Student: The target is ribosomal-protein-alanine N-acetyltransferase from Chamaesiphon: MGLDVTVNSISVEEIDSIVILDRLCFGGLWSIDSYRRELTNENSHFIGVSIDKTFAPDTAGIIGFGCFWAILDEAHITLLGIHPQYQRQGLGQLLLSALIDKARSIEMARATLEVRDSNHGAIQLYEKNGFQTVGRRKKYYQDTGEDGIIMWRGGLQDPNFRHIVV

The starting binder is a nanobody: DVQLVESGGGLVQPGGSLRLSCAASGFTFDIIVMGWFRQAPGKEREFIGAIYWIFGITWYAYSEKGRFTISRDNSKNTLYLQMNSLRPEDTAVYYCAAWVRRGREGFLSNYWGQGTLVTVSS

Modelled complex:
Amino acid sequence: MGLDVTVNSISVEEIDSIVILDRLCFGGLWSIDSYRRELTNENSHFIGVSIDKTFAPDTAGIIGFGCFWAILDEAHITLLGIHPQYQRQGLGQLLLSALIDKARSIEMARATLEVRDSNHGAIQLYEKNGFQTVGRRKKYYQDTGEDGIIMWRGGLQDPNFRHIVV
Amino acid sequence: DVQLVESGGGLVQPGGSLRLSCAASGFTFDIIVMGWFRQAPGKEREFIGAIYWIFGITWYAYSEKGRFTISRDNSKNTLYLQMNSLRPEDTAVYYCAAWVRRGREGFLSNYWGQGTLVTVSS
């Protein structure tokens, strides 16, 4: 029943698909030039989730992507989005796990992210994956006046590492 | 042009304290992380600790516990390192570094200061 899903790094050759996904997921957060610079930046790591392109031809089969910056021993997750038509199927978890796997493979000790305090679904996903709230800034998101929450997960290099934490 | 200028180094006796400053200037973009490093003669550069700039959250190298404290002053774009209970093995050149987002385009860049010498000797 389920679609065959693959997880791969994204390269600059896939930029047109990423720009479309940016519009669909985030309303057009970054310009194509910004994506080109980030996709060629060695400290920026993009991971994509794909299906057979016949089911998602507009994005050449890519139905989700995420990115983090490697700063020191910290992976700063900057983007995580799933195509609206494919949400609520566990793909957010799959993508987050893949980002963490990449961070672990390049010896990152921790992951961090910023999220709107109203985004309860994303916060719940992150908490299930061992992220904890470590900071809050009132009115951090200027477009809505929402508070920003910073969440952190350590222990990426622990011998007993698990993606999901109870 | 972004510049990071460390100051506050010098000669100090064992057991003493010293406060280093790193003044950041010449930027029109967001600082994401700033941090302190040191390099003793003949050794690799060693991470001390860092601060997530906008949220003020600090973290330290595992080996560096309790003697050094990182803080910042947003109004002056200045990073601080308070060093207490100094030992001869803390003798090193101390560097600050910053990771920044350039402009609205989101490009990540990093910058290093020239360093300030700390000598711990009787």

Where do they meet?

Tutor: All structures and binding effects here are computed, not measured. Numbering runs sequentially along each chain, with no antibody scheme. Target W69, I71 and L72 form a hydrophobic patch, covered by binder I32 and V33 in CDR1, framework F37 and F47, and W99, R101 and L108 in CDR3. CDR2 lies against strands bearing target R137, I150 and W152, while CDR3 also reaches a helix at target S34 and R37.

Student: If F55K+W99F goes into the binder, is the complex more or less stable?

Tutor: Far less stable, by prediction, so the start remains the working design. F55 in CDR2 lies against target G135, R136, R137 and I150, and W99 covers target I71 and L72. The candidate has no reliable pose. Lost hydrophobic surface is a plausible cause, but neither change can be singled out.

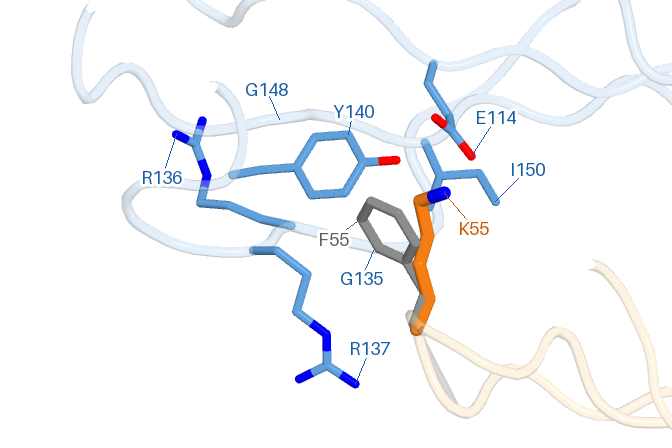
F55K laid onto the earlier pose, with the old side chain gray, the new one orange and target residues, including R136, R137 and I150, blue. Here and below, any dashes link polar atoms that lie close in one sampled model; the text goes by what most predictions agree on, which may be fewer bonds.

Student: What does I57V+E105N do to complex formation?

Tutor: It is predicted to leave it about unaffected, and is not kept. In CDR2, V57 retains target W152 but loses V134. In CDR3, N105 keeps the backbone hydrogen bond to target S34 but gives up the salt bridge to R37, suggesting that bridge is dispensable.

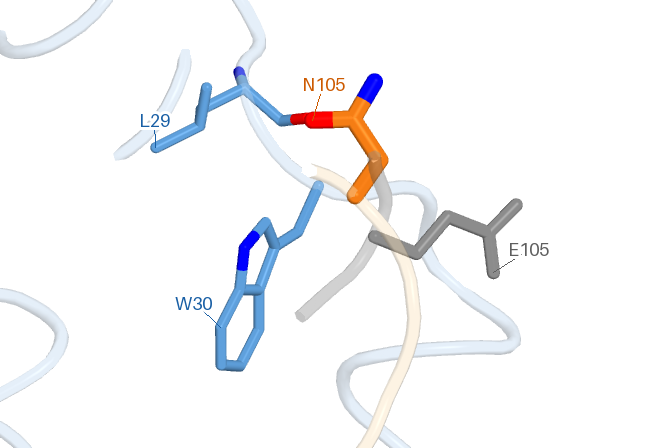
E105N, with the old binder laid onto the new pose, near target L29 and W30.

Student: Would R104L make binding worse or better?

Tutor: Neither, in the model, so R104 stays. Neither side chain makes lasting contact with the target from this CDR3 position.

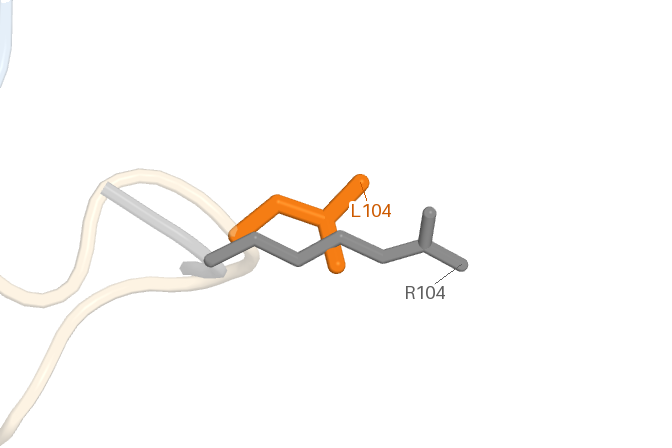
R104L, with no target residue close enough to draw.

Student: Does Y52Q make it a weaker binder?

Tutor: It is predicted to be stronger, in fact, and joins the working design. Y52 in CDR2 rests on target H76 and I150 and hydrogen-bonds to E114, whereas Q52 only grazes H76. Those contacts don't explain the gain, though a slimmer side chain may let its neighbours settle better.

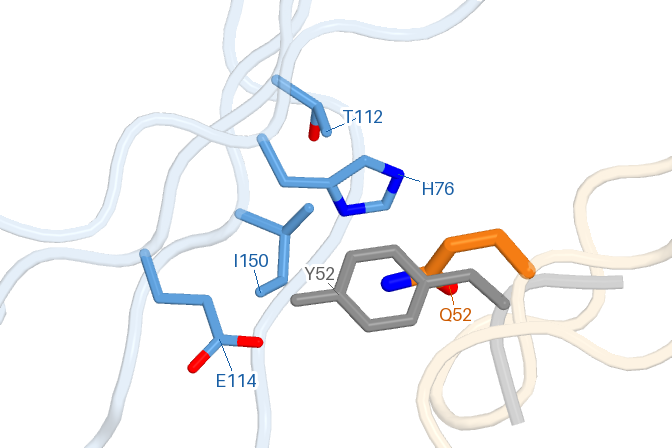
Y52Q beside target H76, T112, E114 and I150.

Student: Is I54V a gain or a loss for binding?

Tutor: Neither is expected, so I54 stays. In this working design, that CDR2 residue touches target Y140. Valine, one carbon smaller, touches R137 instead, apparently an even trade.

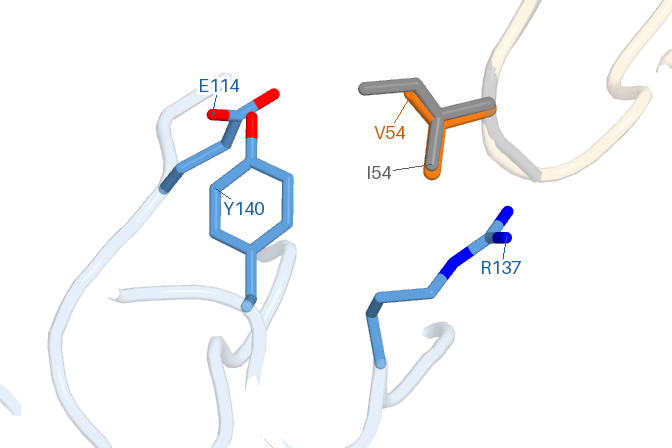
I54V near target E114, R137 and Y140.

Student: With F107Y, is the complex more or less stable?

Tutor: About equally stable, as modelled, and F107 is retained. Either ring in CDR3 leans on R37 and E38 of the target helix, so the added hydroxyl seems to offer little. Binder E105 also loses a hydrogen bond to target S34.

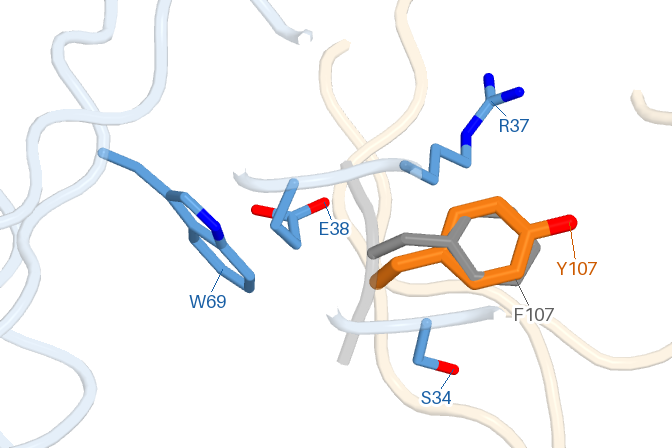
F107Y with target S34, R37, E38 and W69.

Student: How does I32L+R104L affect complex formation?

Tutor: Formation is predicted to be favoured, and both changes are carried forward. L32 covers target W69 and I71, as isoleucine does. L104 now lies against Y140 and Y141 in a target loop, where R104 has no steady partner, and leucine suits such aromatic surfaces. Yet R104L alone is neutral before Q52 is present, so the gain could come from either change or their combination.

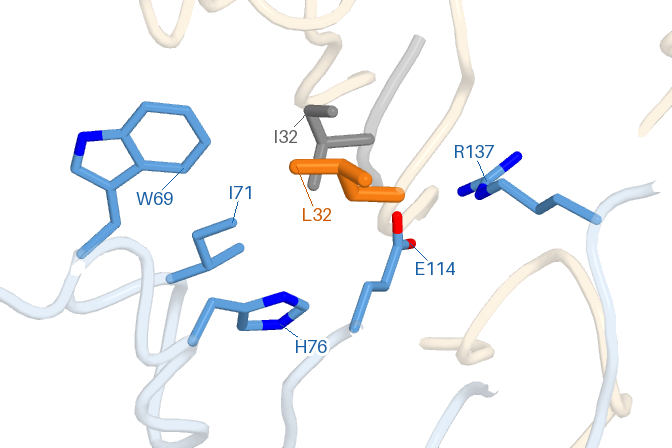
I32L near target W69, I71 and H76.

Student: Would W59N make binding worse or better?

Tutor: Neither, by prediction, so W59 remains. This CDR2 tryptophan contacts target E74 and R110 and hydrogen-bonds to D73. Asparagine touches R110 and hydrogen-bonds to it, which may compensate for the missing ring.

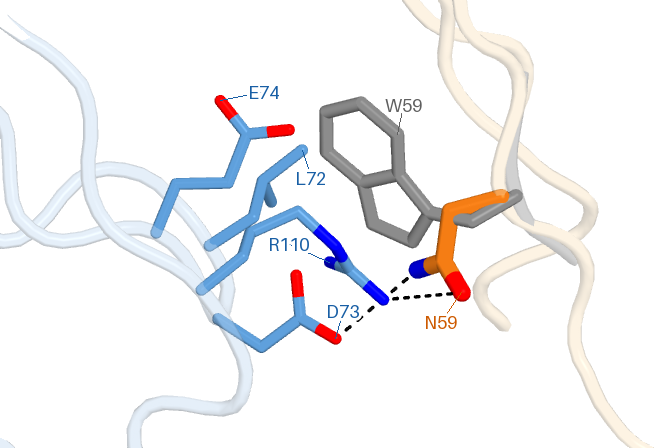
W59N beside target L72, D73, E74 and R110.

Student: Does L104Q+G106L make it a weaker binder?

Tutor: Yes, it is computed to be weaker, and both are dropped. Q104 exchanges leucine's contact with the two target tyrosines for a hydrogen bond to the Y140 backbone. Nearby in CDR3, G106 just brushes target W69, while L106 meets W30, Y35, E38, W69, T78 and L79. More contact need not help: the leucine may crowd the loop, or the loss at 104 may dominate.

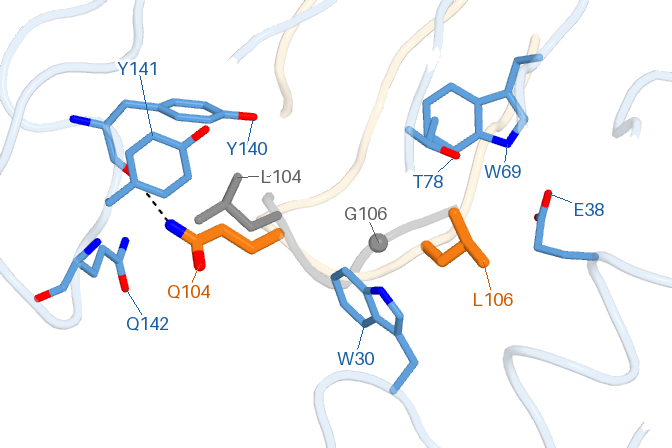
L104Q+G106L, with the old binder laid onto the new pose, near target W30, E38, W69, Y140 and Y141.

Student: Is I57V alone a gain or a loss?

Tutor: Neither one, in the model, and it is not adopted. The shorter valine loses isoleucine's contact with target W152, suggesting that particular contact contributes little.

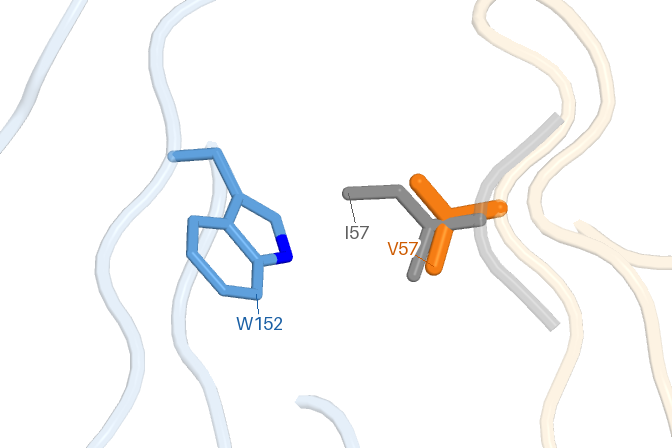
I57V near target W152.

Student: If F107E goes in, is the complex more or less stable?

Tutor: Less stable, by prediction, so F107 stays. Its ring rests against target R37, while glutamate only skims E38 and W69 and forms no salt bridge with R37. Losing the ring and placing a negative charge near E38 may both cost something.

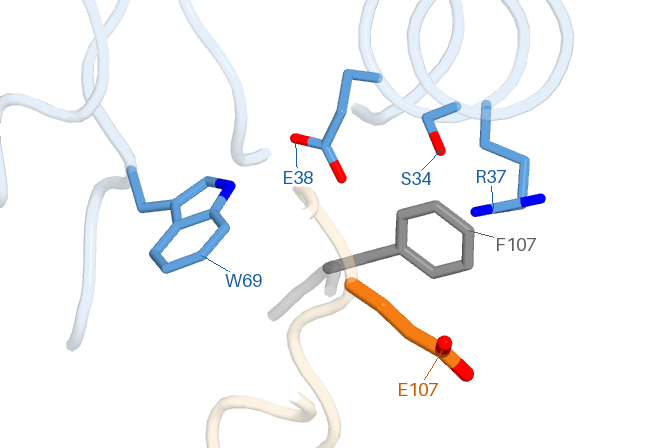
F107E with target S34, R37, E38 and W69.

Student: What does I57L do to complex formation?

Tutor: It is predicted to favour it, and L57 enters the working design. Both isomers touch target W152, so the partner alone doesn't explain the difference. Leucine branches farther from the backbone and may fit the indole ring better.

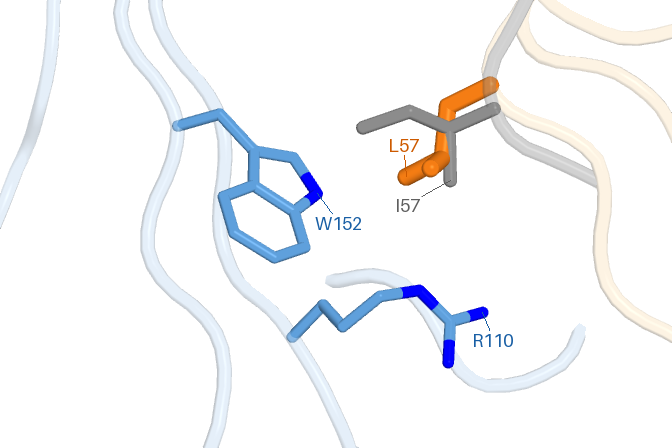
I57L beside target R110 and W152.

Student: Would I54D make binding worse or better?

Tutor: Worse, as computed, so I54 is kept. Both residues contact target R137 and I150, and aspartate adds a salt bridge to R137. That bridge probably fails to repay the cost of stripping water from a charge beside nonpolar I150. This fits valine being tolerated here.

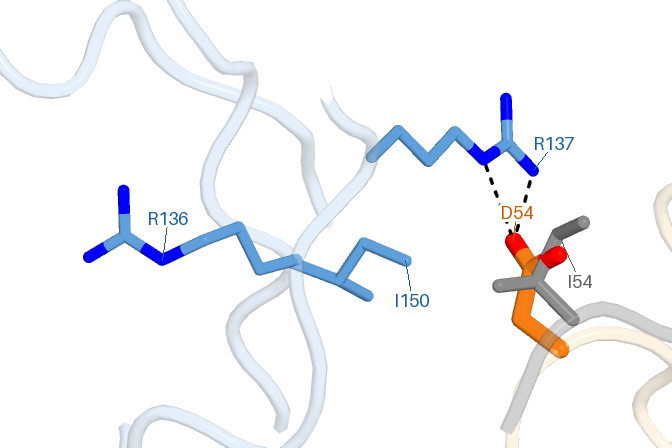
I54D beside target R136, R137 and I150.

Student: Does D30Y make it a weaker binder?

Tutor: No, it is predicted to be stronger, and is carried forward. D30 in CDR1 hardly reaches target R137 and Y140, whereas tyrosine lies against both. An aromatic ring suits both arginine and another ring, which may explain the gain. Binder I54 also picks up target G135.

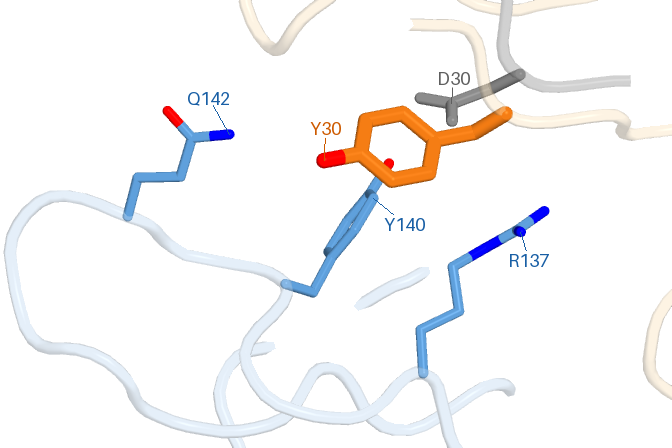
D30Y with target R137, Y140 and Q142.

Student: Is L57I a gain or a loss?

Tutor: A large predicted loss, so L57 stays. Leucine contacts target W152, while isoleucine now has no lasting target contact. This agrees with the earlier preference for leucine, though the contacts don't explain why the penalty is so large.

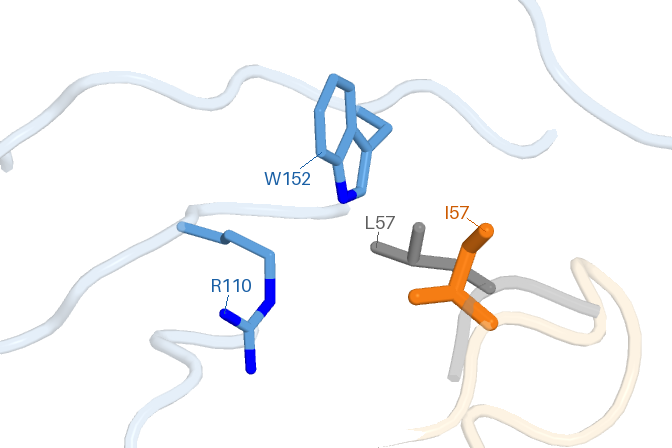
L57I near target R110 and W152.

Student: Which design comes out best overall?

Tutor: The one carrying D30Y+I32L+Y52Q+I57L+R104L, predicted to bind far better than the start, with a confidently modelled interface: DVQLVESGGGLVQPGGSLRLSCAASGFTFYILVMGWFRQAPGKEREFIGAIQWIFGLTWYAYSEKGRFTISRDNSKNTLYLQMNSLRPEDTAVYYCAAWVRRGLEGFLSNYWGQGTLVTVSS

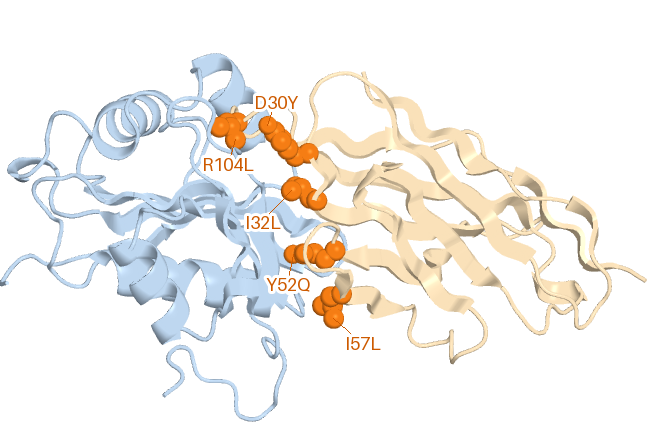
The whole final complex, with the target pale blue, the binder pale orange and side chains that differ from the start as orange spheres.

Student: What does this target want from a binder?

Tutor: The predictions favour hydrophobic cover over target W69, I71 and L72, supplied by binder L32, V33, F47, W99 and L108, although none is tested alone. Binder L104 meets target Y140 and Y141, but its benefit appears only together with L32.

Single changes give firmer guidance. On the binder, they favour tyrosine at 30 against target R137 and Y140, glutamine over tyrosine at 52, a nonpolar side chain at 54, leucine at 57 against target W152, and an aromatic ring at 107 against the target helix. Position 59 accepts tryptophan or asparagine.

The predictions disfavour acidic residues at 54 and 107, even with a target arginine nearby, a return to isoleucine at 57, and the pairs F55K+W99F and L104Q+G106L. Here they reward well-fitted nonpolar and aromatic side chains more than an added salt bridge or sheer extent of contact.